# Reading a nanobody's grip on a bacterial quinol monooxygenase

Our target is a quinol monooxygenase from bacteria, an enzyme that oxidizes quinols; the chain shown may be one domain of it.

Target sequence: MSDSKLYVIARVIASIDRIEETRELMVSLLEPTRRENGCIRYDLFQNRENPAEFTFIEEWQDQASLDAHLASPHIRDAIAKLPSLFVSGPVITLYDPVS

The site combines helices, a loop and a strand. The helices supply Q63, A64, D67, A68, L70, A71, R76, I79, A80, K81, L82 and P83, the loop G89 and P90, and the strand V91, I92 and T93. It is mostly greasy, with an acid at D67 and a base at R76.

The binder is a nanobody, numbered sequentially along its chain.

Starting binder sequence: EVKLVESGGGLVQPGGSLRLSCAASGSVTIALLMGWYRQTPGKQRDLVADITSDGITNYGDSVKGRFTISRDNTKNTVYLQMNSLKPEDTAVYYCYGLFPSRPSYWGQGTQVTVSS

Structure prediction before any mutation:
């Protein structure tokens, strides 16, 4: 019942003096994440009018796949760097399709 | 609003044990991930241990075999049992919590000092 596909939007806002370092870190997550079991979509966007804002648009096969992702070495490495890079922590929101 | 409240830090002799706890206060859903990082002055925060809502754990290399993380989802609380403590474990320990549809949160930190 609770193992339906998950649609995820994750948003981060970098400190103004850390935008390039943040971009490099976020890009480094793409390849390892796309190789994970259950990763259907993992795409990164930078806000055209606010270059400090990065957004991941994600699709995961089930909750177990998302949990494994959050436990992965590449995500843990990213979390360790958050205090030096971000104004605030990332916001991860799960969505249901409306159609 | 979510707040993370740490407890259990302090001064301990080498070889001793401490148990840290971190409770999410407020009206919250179950955290996707909770865990502990530690920091010494002038350094980046290092992973100590984390645990997902499904119970998947991970540990920093320097603490494997000595520290055990666990969680109680009914209380949105994470625990860190620290055994065989060494002087190099001295640091500020920060709780980290990642909750759906909310910013991730860091606790204020609790000092652990291991000295003879």
């Amino acid at each position: 019942m609770s193992d339906s596909k998950l649609y995820v939007i994750a948003r981060v806002i970098a400190s103004i003096d850390r935008i390039e370092e943040t971009r490099e870190l976020m890009v480094s997550l793409l390849e390892p994440t796309r190789r994970e079991n259950g990763c259907i979509r993992y795409d990164l966007f930078q806000n055209r009018e606010n270059p400090a804002e990065f957004t991941f648009i994600e699709e995961w096969q089930d909750q177990a796949s998302l949990d494994a992702h959050l436990a992965s070495p590449h995500i843990r490495d990213a979390i360790a760097k958050l205090p030096s890079l971000f104004v605030s922590g990332p916001v991860i929101t799960l969505y249901d399709p409306v159609s | 609003e979510v707040k993370l409240v740490e407890s259990g830090g302090g001064l301990v002799q080498p070889g001793g044990s401490l148990r840290l706890s971190c409770a999410a206060s407020g009206s919250v859903t179950i955290a996707l991930l909770m865990g502990w990082y530690r920091q010494t002055p002038g350094k980046q925060r290092d992973l100590v241990a984390d645990i997902t809502s499904d119970g998947i754990t991970n540990y920093g290399d320097s603490v494997k075999g000595r520290f055990t993380i666990s969680r109680d989802n009914t209380k949105n609380t994470v625990y860190l049992q620290m055994n065989s403590l060494k002087p190099e474990d001295t640091a500020v320990y920060y709780c980290y919590g990642l909750f759906p549809s909310r910013p991730s949160y860091w606790g204020q930190g609790t000092q652990v000092t291991v000295s003879s």

At the start, binder D50 forms a salt bridge with target R76, Y96 lies against I79 and L82, and the backbones of S101 and S104 pair with those of I92 and P90. Structures and binding effects here are all computed, not measured: plausible, but only predictions. Each step is compared with the reference, the best design so far.

## Step 1: positions 32, 53, 58 and 104

The swaps are L to F at position 32, S to T at 53, N to Y at 58 and S to K at 104. Together they are predicted to impair binding severely, so the reference stays. Before them, L32 sits against target L70, N58 against R76, and S104 pairs with P90, while S53 only grazes D67. The model offers no reliable placement afterwards, so contacts cannot explain the fall.

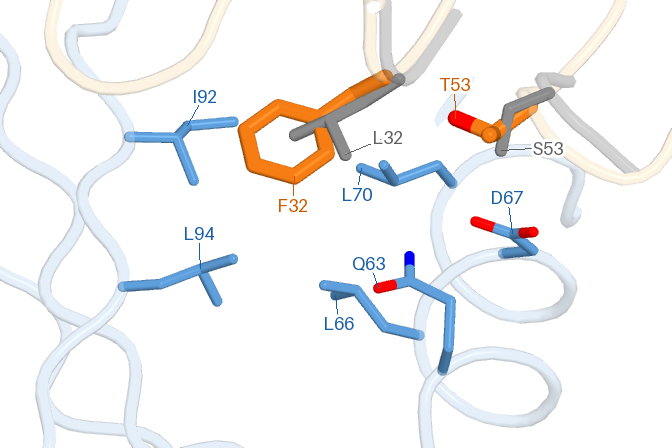
Close-up of L to F at 32 and S to T at 53, old side chains gray, new ones orange, with target Q63, L66, D67, L70, I92 and L94 in blue. Each close-up shows one of several predicted models, with close polar atoms joined by dashes; the text goes by what most predictions agree on, which may be fewer bonds.

## Step 2: positions 58 and 102

Here N becomes G at position 58 and R becomes N at 102. Predicted affinity rises, and both swaps enter the reference. Yet G58 only brushes target R76, where N58 had rested against it, and residue 102 skims P90, V91 and I92 before and after. The contacts don't account for the gain; perhaps a small neutral side chain suits that greasy stretch better than a charged arginine.

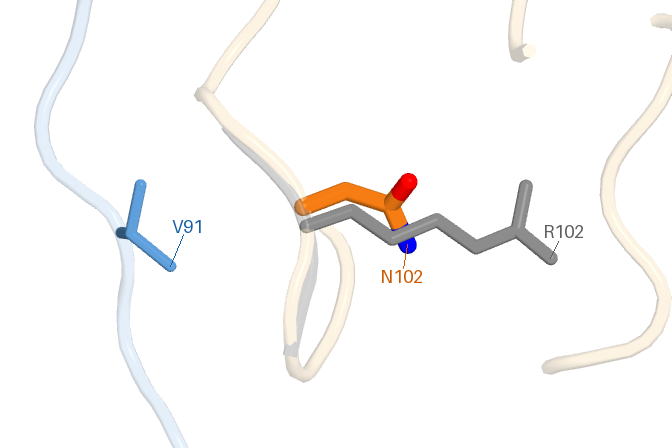
Close-up of R to N at 102, with target V91.

## Step 3: positions 54 and 57

Next come D to S at position 54 and T to I at 57. The pair outperforms the reference in silico and is carried forward. D54 had placed a negative charge near target D67, also negative; S54 hydrogen-bonds to D67 instead. Relief of that repulsion is a likely reason. Residue 57 merely grazes R76 either way. Elsewhere, L32 now reaches I92, and S101 gains a hydrogen bond to T93.

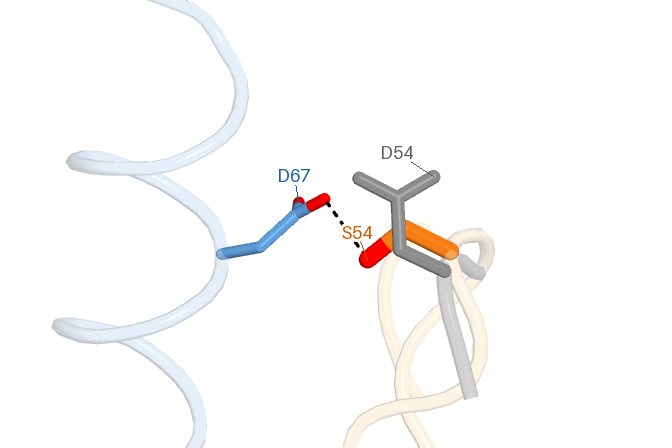
Close-up of D to S at 54, with target D67.

## Step 4: positions 56 and 101

The swaps are I to L at position 56 and S to N at 101. Predicted binding is essentially level, and the reference is kept. L56 still rests against target D67 but loses A71. N101 keeps both the backbone pairing with I92 and the hydrogen bond to T93, as one polar side chain replaces another. L32 lets go of I92, with no clear cost in the prediction.

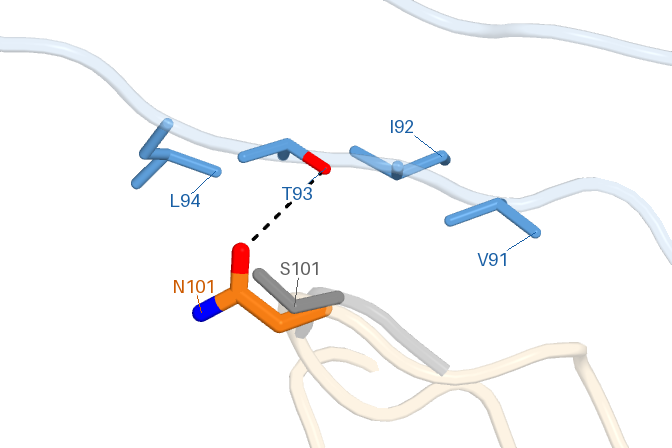
Close-up of S to N at 101, with target V91, I92, T93 and L94.

## Step 5: positions 56 and 98

Now I becomes H at position 56 and L becomes E at 98. This design underperforms in silico, and the reference holds. I56 had lain against target D67 and A71; H56 only skims them and A64. L98 had rested on I92, whereas E98 just grazes L70, I79 and I92. A charged glutamate probably fits poorly among such greasy neighbors. S101 also loses its hydrogen bond to T93.

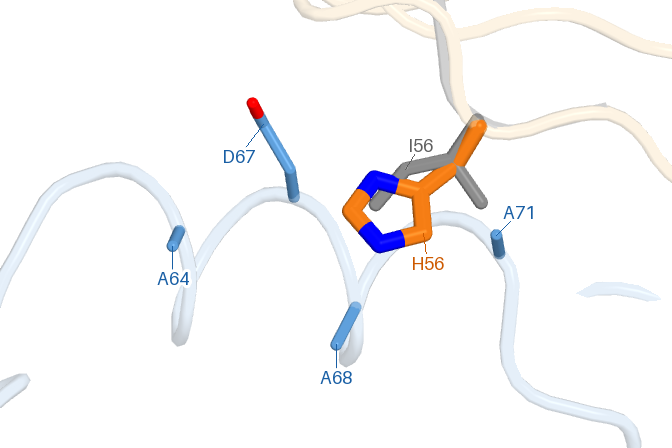
Close-up of I to H at 56, with target A64, D67, A68 and A71.

## Step 6: positions 54 and 102

The swaps are S to F at position 54 and N to P at 102. Predicted affinity falls sharply; neither is kept. F54 actually covers more of the target, lying against Q63, A64 and D67, with its backbone hydrogen-bonding to D67. P102 loses its light touch on P90, V91 and I92, and S101 loses its bond to T93. One possible reason is that a greasy ring is a poor partner for a charged aspartate, though the two swaps can't be separated.

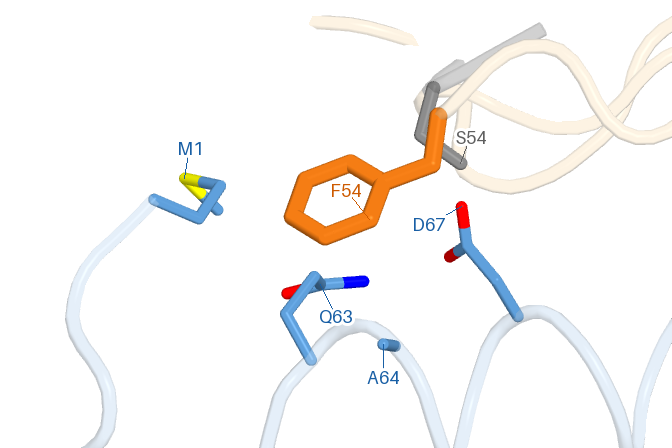
Close-up of S to F at 54, with target M1, Q63, A64 and D67.

## Step 7: positions 50, 58, 96 and 104

Four swaps arrive together: D to E at position 50, G to D at 58, Y to D at 96 and S to T at 104. The set is predicted to impair binding badly, and the reference stands. E50 only brushes target R76, and D58 takes over the salt bridge. D96 loses L82 and merely grazes I79, where a charged side chain is likely unwelcome. T104 pairs with the backbone of G89 instead of P90, and Y37 loses its hydrogen bond to the backbone of R76.

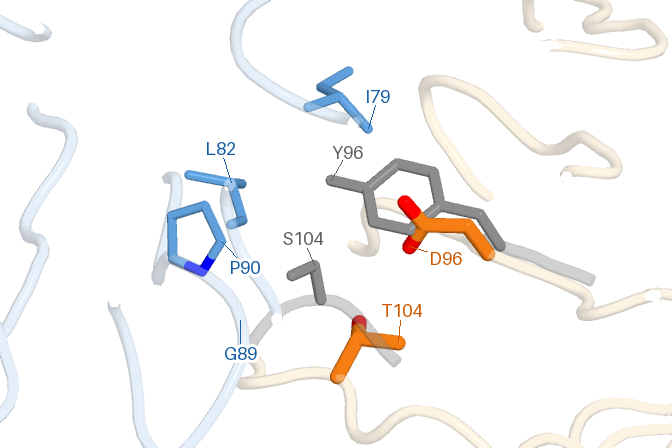
Close-up of S to T at 104 and Y to D at 96, with target I79, L82, G89 and P90.

## Step 8: positions 50 and 104

D becomes E at position 50 and S becomes R at 104. In silico, the pair trails the reference by a wide margin and is dropped. The reference has D50 bridged to target R76 and S104 paired with P90. With no dependable placement for the new design, the contacts give no reason, and glutamate's matching charge tells us little.

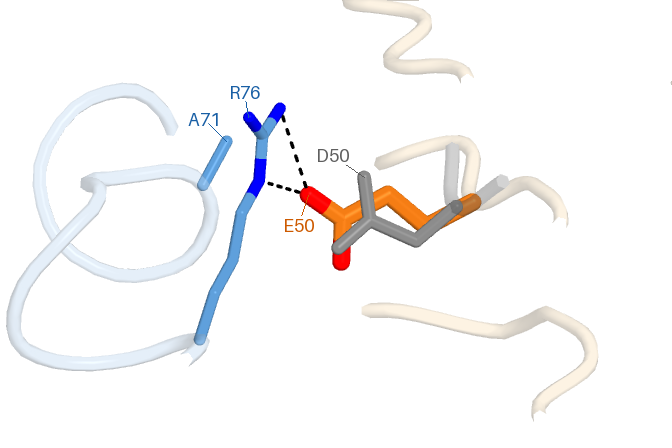
Close-up of D to E at 50, with target A71 and R76.

## Step 9: positions 56, 96, 100 and 103

The swaps are I to M at position 56, Y to V at 96, P to F at 100 and P to F at 103. Predicted binding is far weaker, so the reference is unchanged. M56 trades target D67 for A68 while keeping A71. F100 gains L94, and F103 adds S88 to V91. But V96 loses L82 and only skims I79, perhaps because valine is much smaller than tyrosine. The added aromatic contacts do not rescue the set.

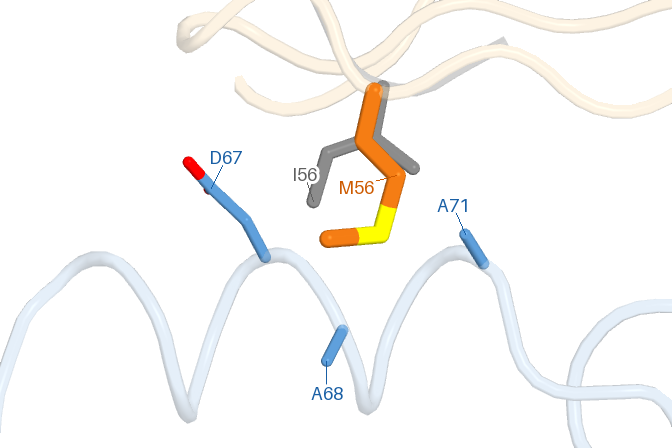
Close-up of I to M at 56, with target D67, A68 and A71.

## Step 10: positions 101 and 104

This step pairs S to L at position 101 with S to F at 104. A large drop in predicted affinity follows, and both are discarded. The backbone pairings with target I92 and P90 survive, and F104 even adds I79. L101, however, rests against T93 rather than hydrogen-bonding to it, as expected of a nonpolar side chain. Y96 also loses L82.

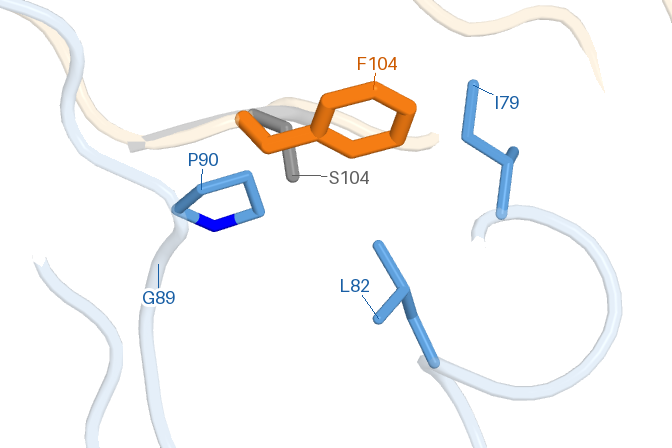
Close-up of S to F at 104, with target I79, L82, G89 and P90.

## Step 11: positions 58 and 96

G becomes D at position 58 and Y becomes M at 96. The combination is predicted to impair binding, and the reference remains. D58 does form a salt bridge with target R76, which D50 already engages. M96 loses L82 and only grazes I79; the missing aromatic ring may be what costs it. An extra charge pair evidently does not make up the difference here.

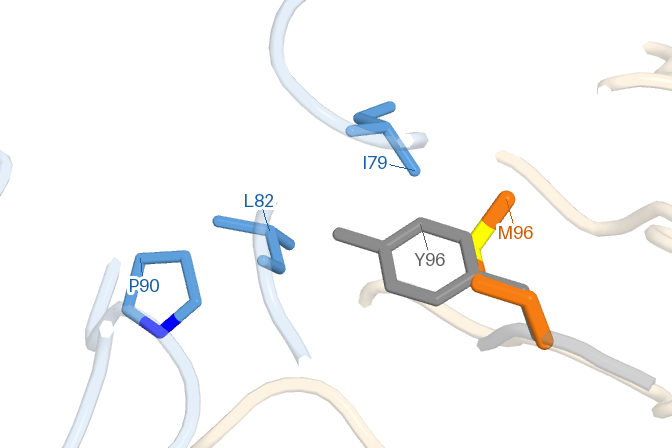
Close-up of Y to M at 96, with target I79, L82 and P90.

## Step 12: positions 52 and 54

The swaps are T to S at position 52 and S to A at 54. Modelled binding weakens, and neither is adopted. S52 only grazes target D67, where T52 had rested against it. A54 touches D67 but no longer hydrogen-bonds to it, presumably because alanine's side chain has no polar group.

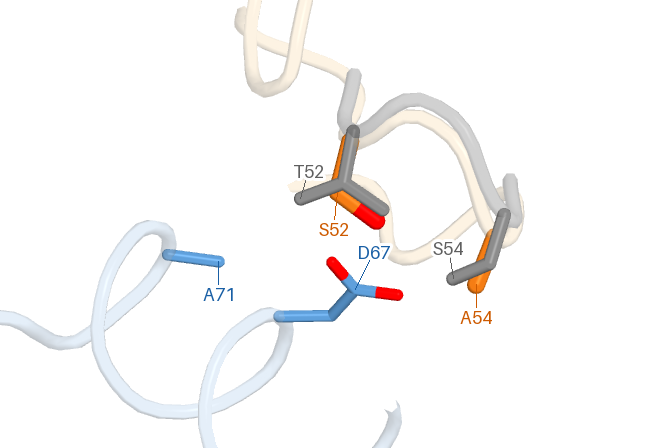
Close-up of T to S at 52 and S to A at 54, with target D67 and A71.

## Step 13: positions 52, 56, 102 and 104

We have T to S at position 52, I to T at 56, N to T at 102 and S to I at 104. Far below the reference in predicted affinity, the set is rejected. S52 holds target D67 this time, and T102 grazes the same residues as N102. T56 keeps only a slight touch on A71, plausibly because it is smaller and more polar than isoleucine. I104 gains L82, while Y96 loses it.

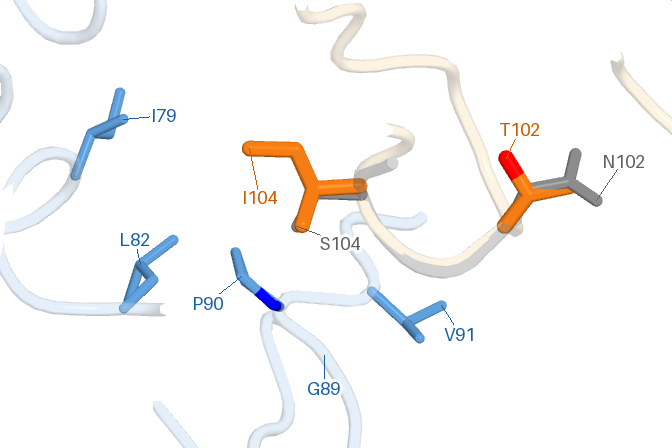
Close-up of S to I at 104 and N to T at 102, with target I79, L82, G89, P90 and V91.

## Step 14: positions 50 and 104

D becomes Q at position 50 and S becomes Y at 104. Together they are predicted to impair binding heavily, and the reference carries on. Q50 merely grazes target R76; being neutral, it cannot replace the salt bridge, a likely part of the loss. Y104 keeps its pairing with P90 and adds I79 and L82, but Y96 gives up L82.

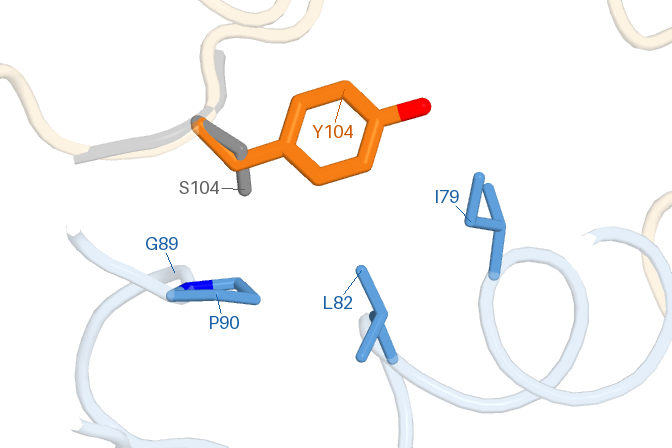
Close-up of S to Y at 104, with target I79, L82, G89 and P90.

## Step 15: positions 56, 58, 96 and 101

The swaps are I to W at position 56, G to A at 58, Y to Q at 96 and S to G at 101. The design greatly underperforms in silico, leaving the reference as it was. In that reference, I56 touches target D67 and A71, Y96 covers I79 and L82, and S101 bonds to I92 and T93. The new placement is too uncertain to say which of these survive, or why the prediction drops.

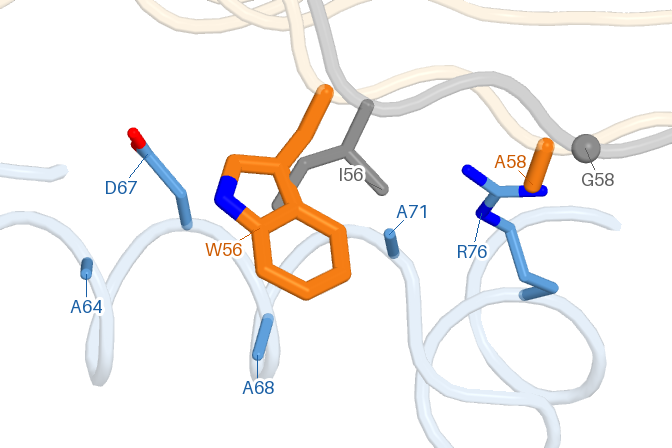
Close-up of I to W at 56 and G to A at 58, with target A64, D67, A68, A71 and R76.

## Step 16: positions 98 and 103

L becomes R at position 98 and P becomes N at 103. Predicted affinity falls a long way, and both are set aside. R98 still lies against target I92, and N103 keeps V91 while its side chain hydrogen-bonds to the backbone of G89. Against that, Y96 loses L82 and S101 loses T93. A positive charge beside greasy I92 may also be costly.

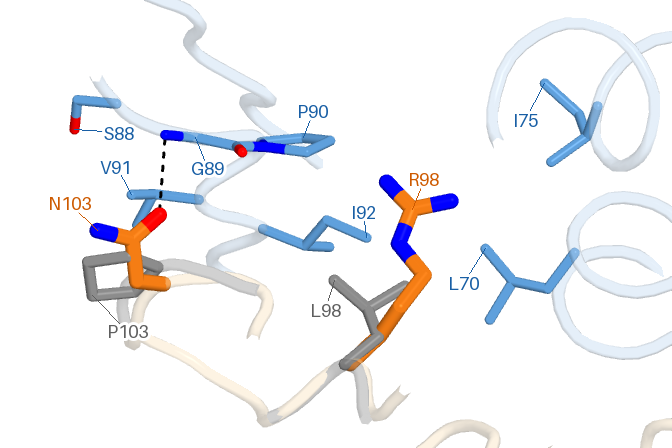
Close-up of P to N at 103 and L to R at 98, with target L70, I75, S88, G89, P90, V91 and I92.

## Step 17: positions 29, 53, 54 and 101

The swaps are T to S at position 29, S to G at 53, S to R at 54 and S to N at 101. This set is predicted to improve binding, and all four join the reference. R54 spreads over target Q63, A64 and D67, and its backbone hydrogen-bonds to D67. Its positive charge plausibly suits that acid. Nearby, T52 gains a hydrogen bond to D67 and contact with A71, and I56 reaches A68. N101 keeps the bonds S101 made, G53 still just grazes D67, and residue 29 touches nothing.

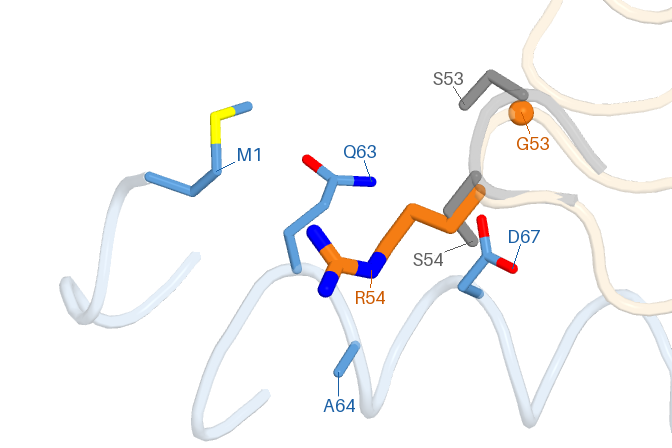
Close-up of S to R at 54 and S to G at 53, with target M1, Q63, A64 and D67.

## Step 18: positions 33, 54, 55 and 58

Here come L to W at position 33, R to A at 54, G to N at 55 and G to W at 58. The reference wins by a wide predicted margin and is retained. W33 settles against target I79 and W58 against R76. A54, however, keeps only D67, losing Q63, A64 and the backbone hydrogen bond; alanine has neither arginine's size nor its charge. N55 touches nothing, and D50 no longer rests against R76.

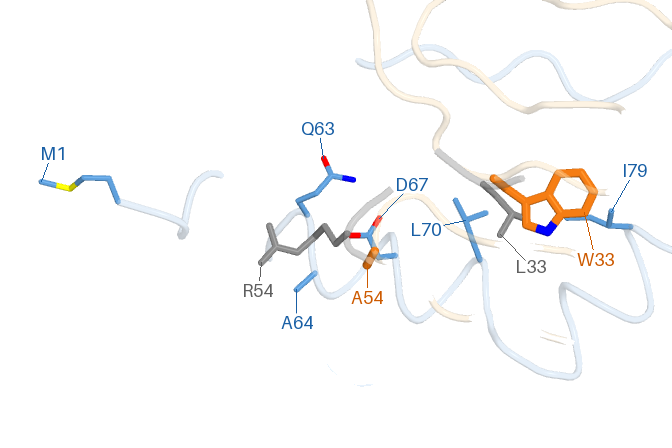
Close-up of R to A at 54 and L to W at 33, with target M1, Q63, A64, D67, L70 and I79.

## The design that stands

The overall best is the design from step 17, predicted to bind far better than the start. It carries S29, G53, R54, I57, G58, N101 and N102.

Final binder sequence: EVKLVESGGGLVQPGGSLRLSCAASGSVSIALLMGWYRQTPGKQRDLVADITGRGIIGYGDSVKGRFTISRDNTKNTVYLQMNSLKPEDTAVYYCYGLFPNNPSYWGQGTQVTVSS

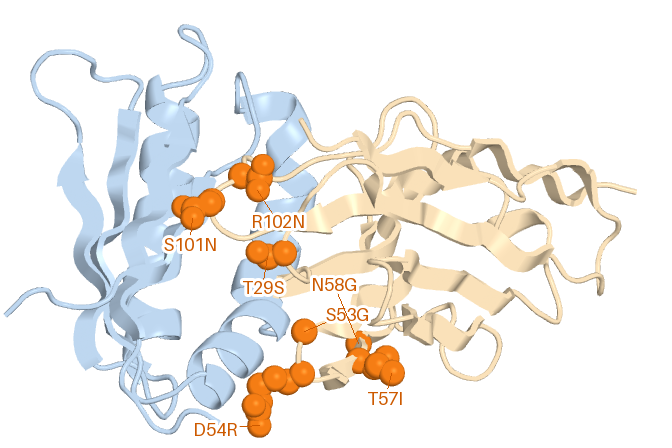
The whole final complex, target pale blue and binder pale orange, with side chains that differ from the start as orange spheres.

## What this target wants from a binder

Most swaps came in company, so these lessons are what the predictions favor, not isolated effects.

Around target D67, they favor a positive or at least polar side chain at binder position 54: arginine fares best, serine beats aspartate, and alanine and phenylalanine appear only in weaker designs. Threonine at 52 supports this patch. At 56, a greasy, medium-sized side chain looks right; isoleucine stays, leucine is about level, and histidine, methionine, threonine and tryptophan all sit in losing sets.

For R76, keep aspartate at 50. Glutamate and glutamine both come with large predicted losses, though always alongside a change at 104. Glycine at 58 is the safe choice, since adding an acid there never rescued a design.

Against the greasy surface of I79, L82 and I92, keep tyrosine at 96 and leucine at 98, and avoid charge at either. Along the strand, position 101 wants a small polar residue, serine or asparagine, that can bond to T93. Leave serine at 104: every replacement, large or small, belongs to a far weaker design, even where the pairing with P90 survives. Asparagine at 102 and proline at 103 are also favored.

The broadest lesson is that more contact is not enough. Several bulky swaps touched more of the target and still fell behind in the predictions, so match charge and polarity first, then fill space.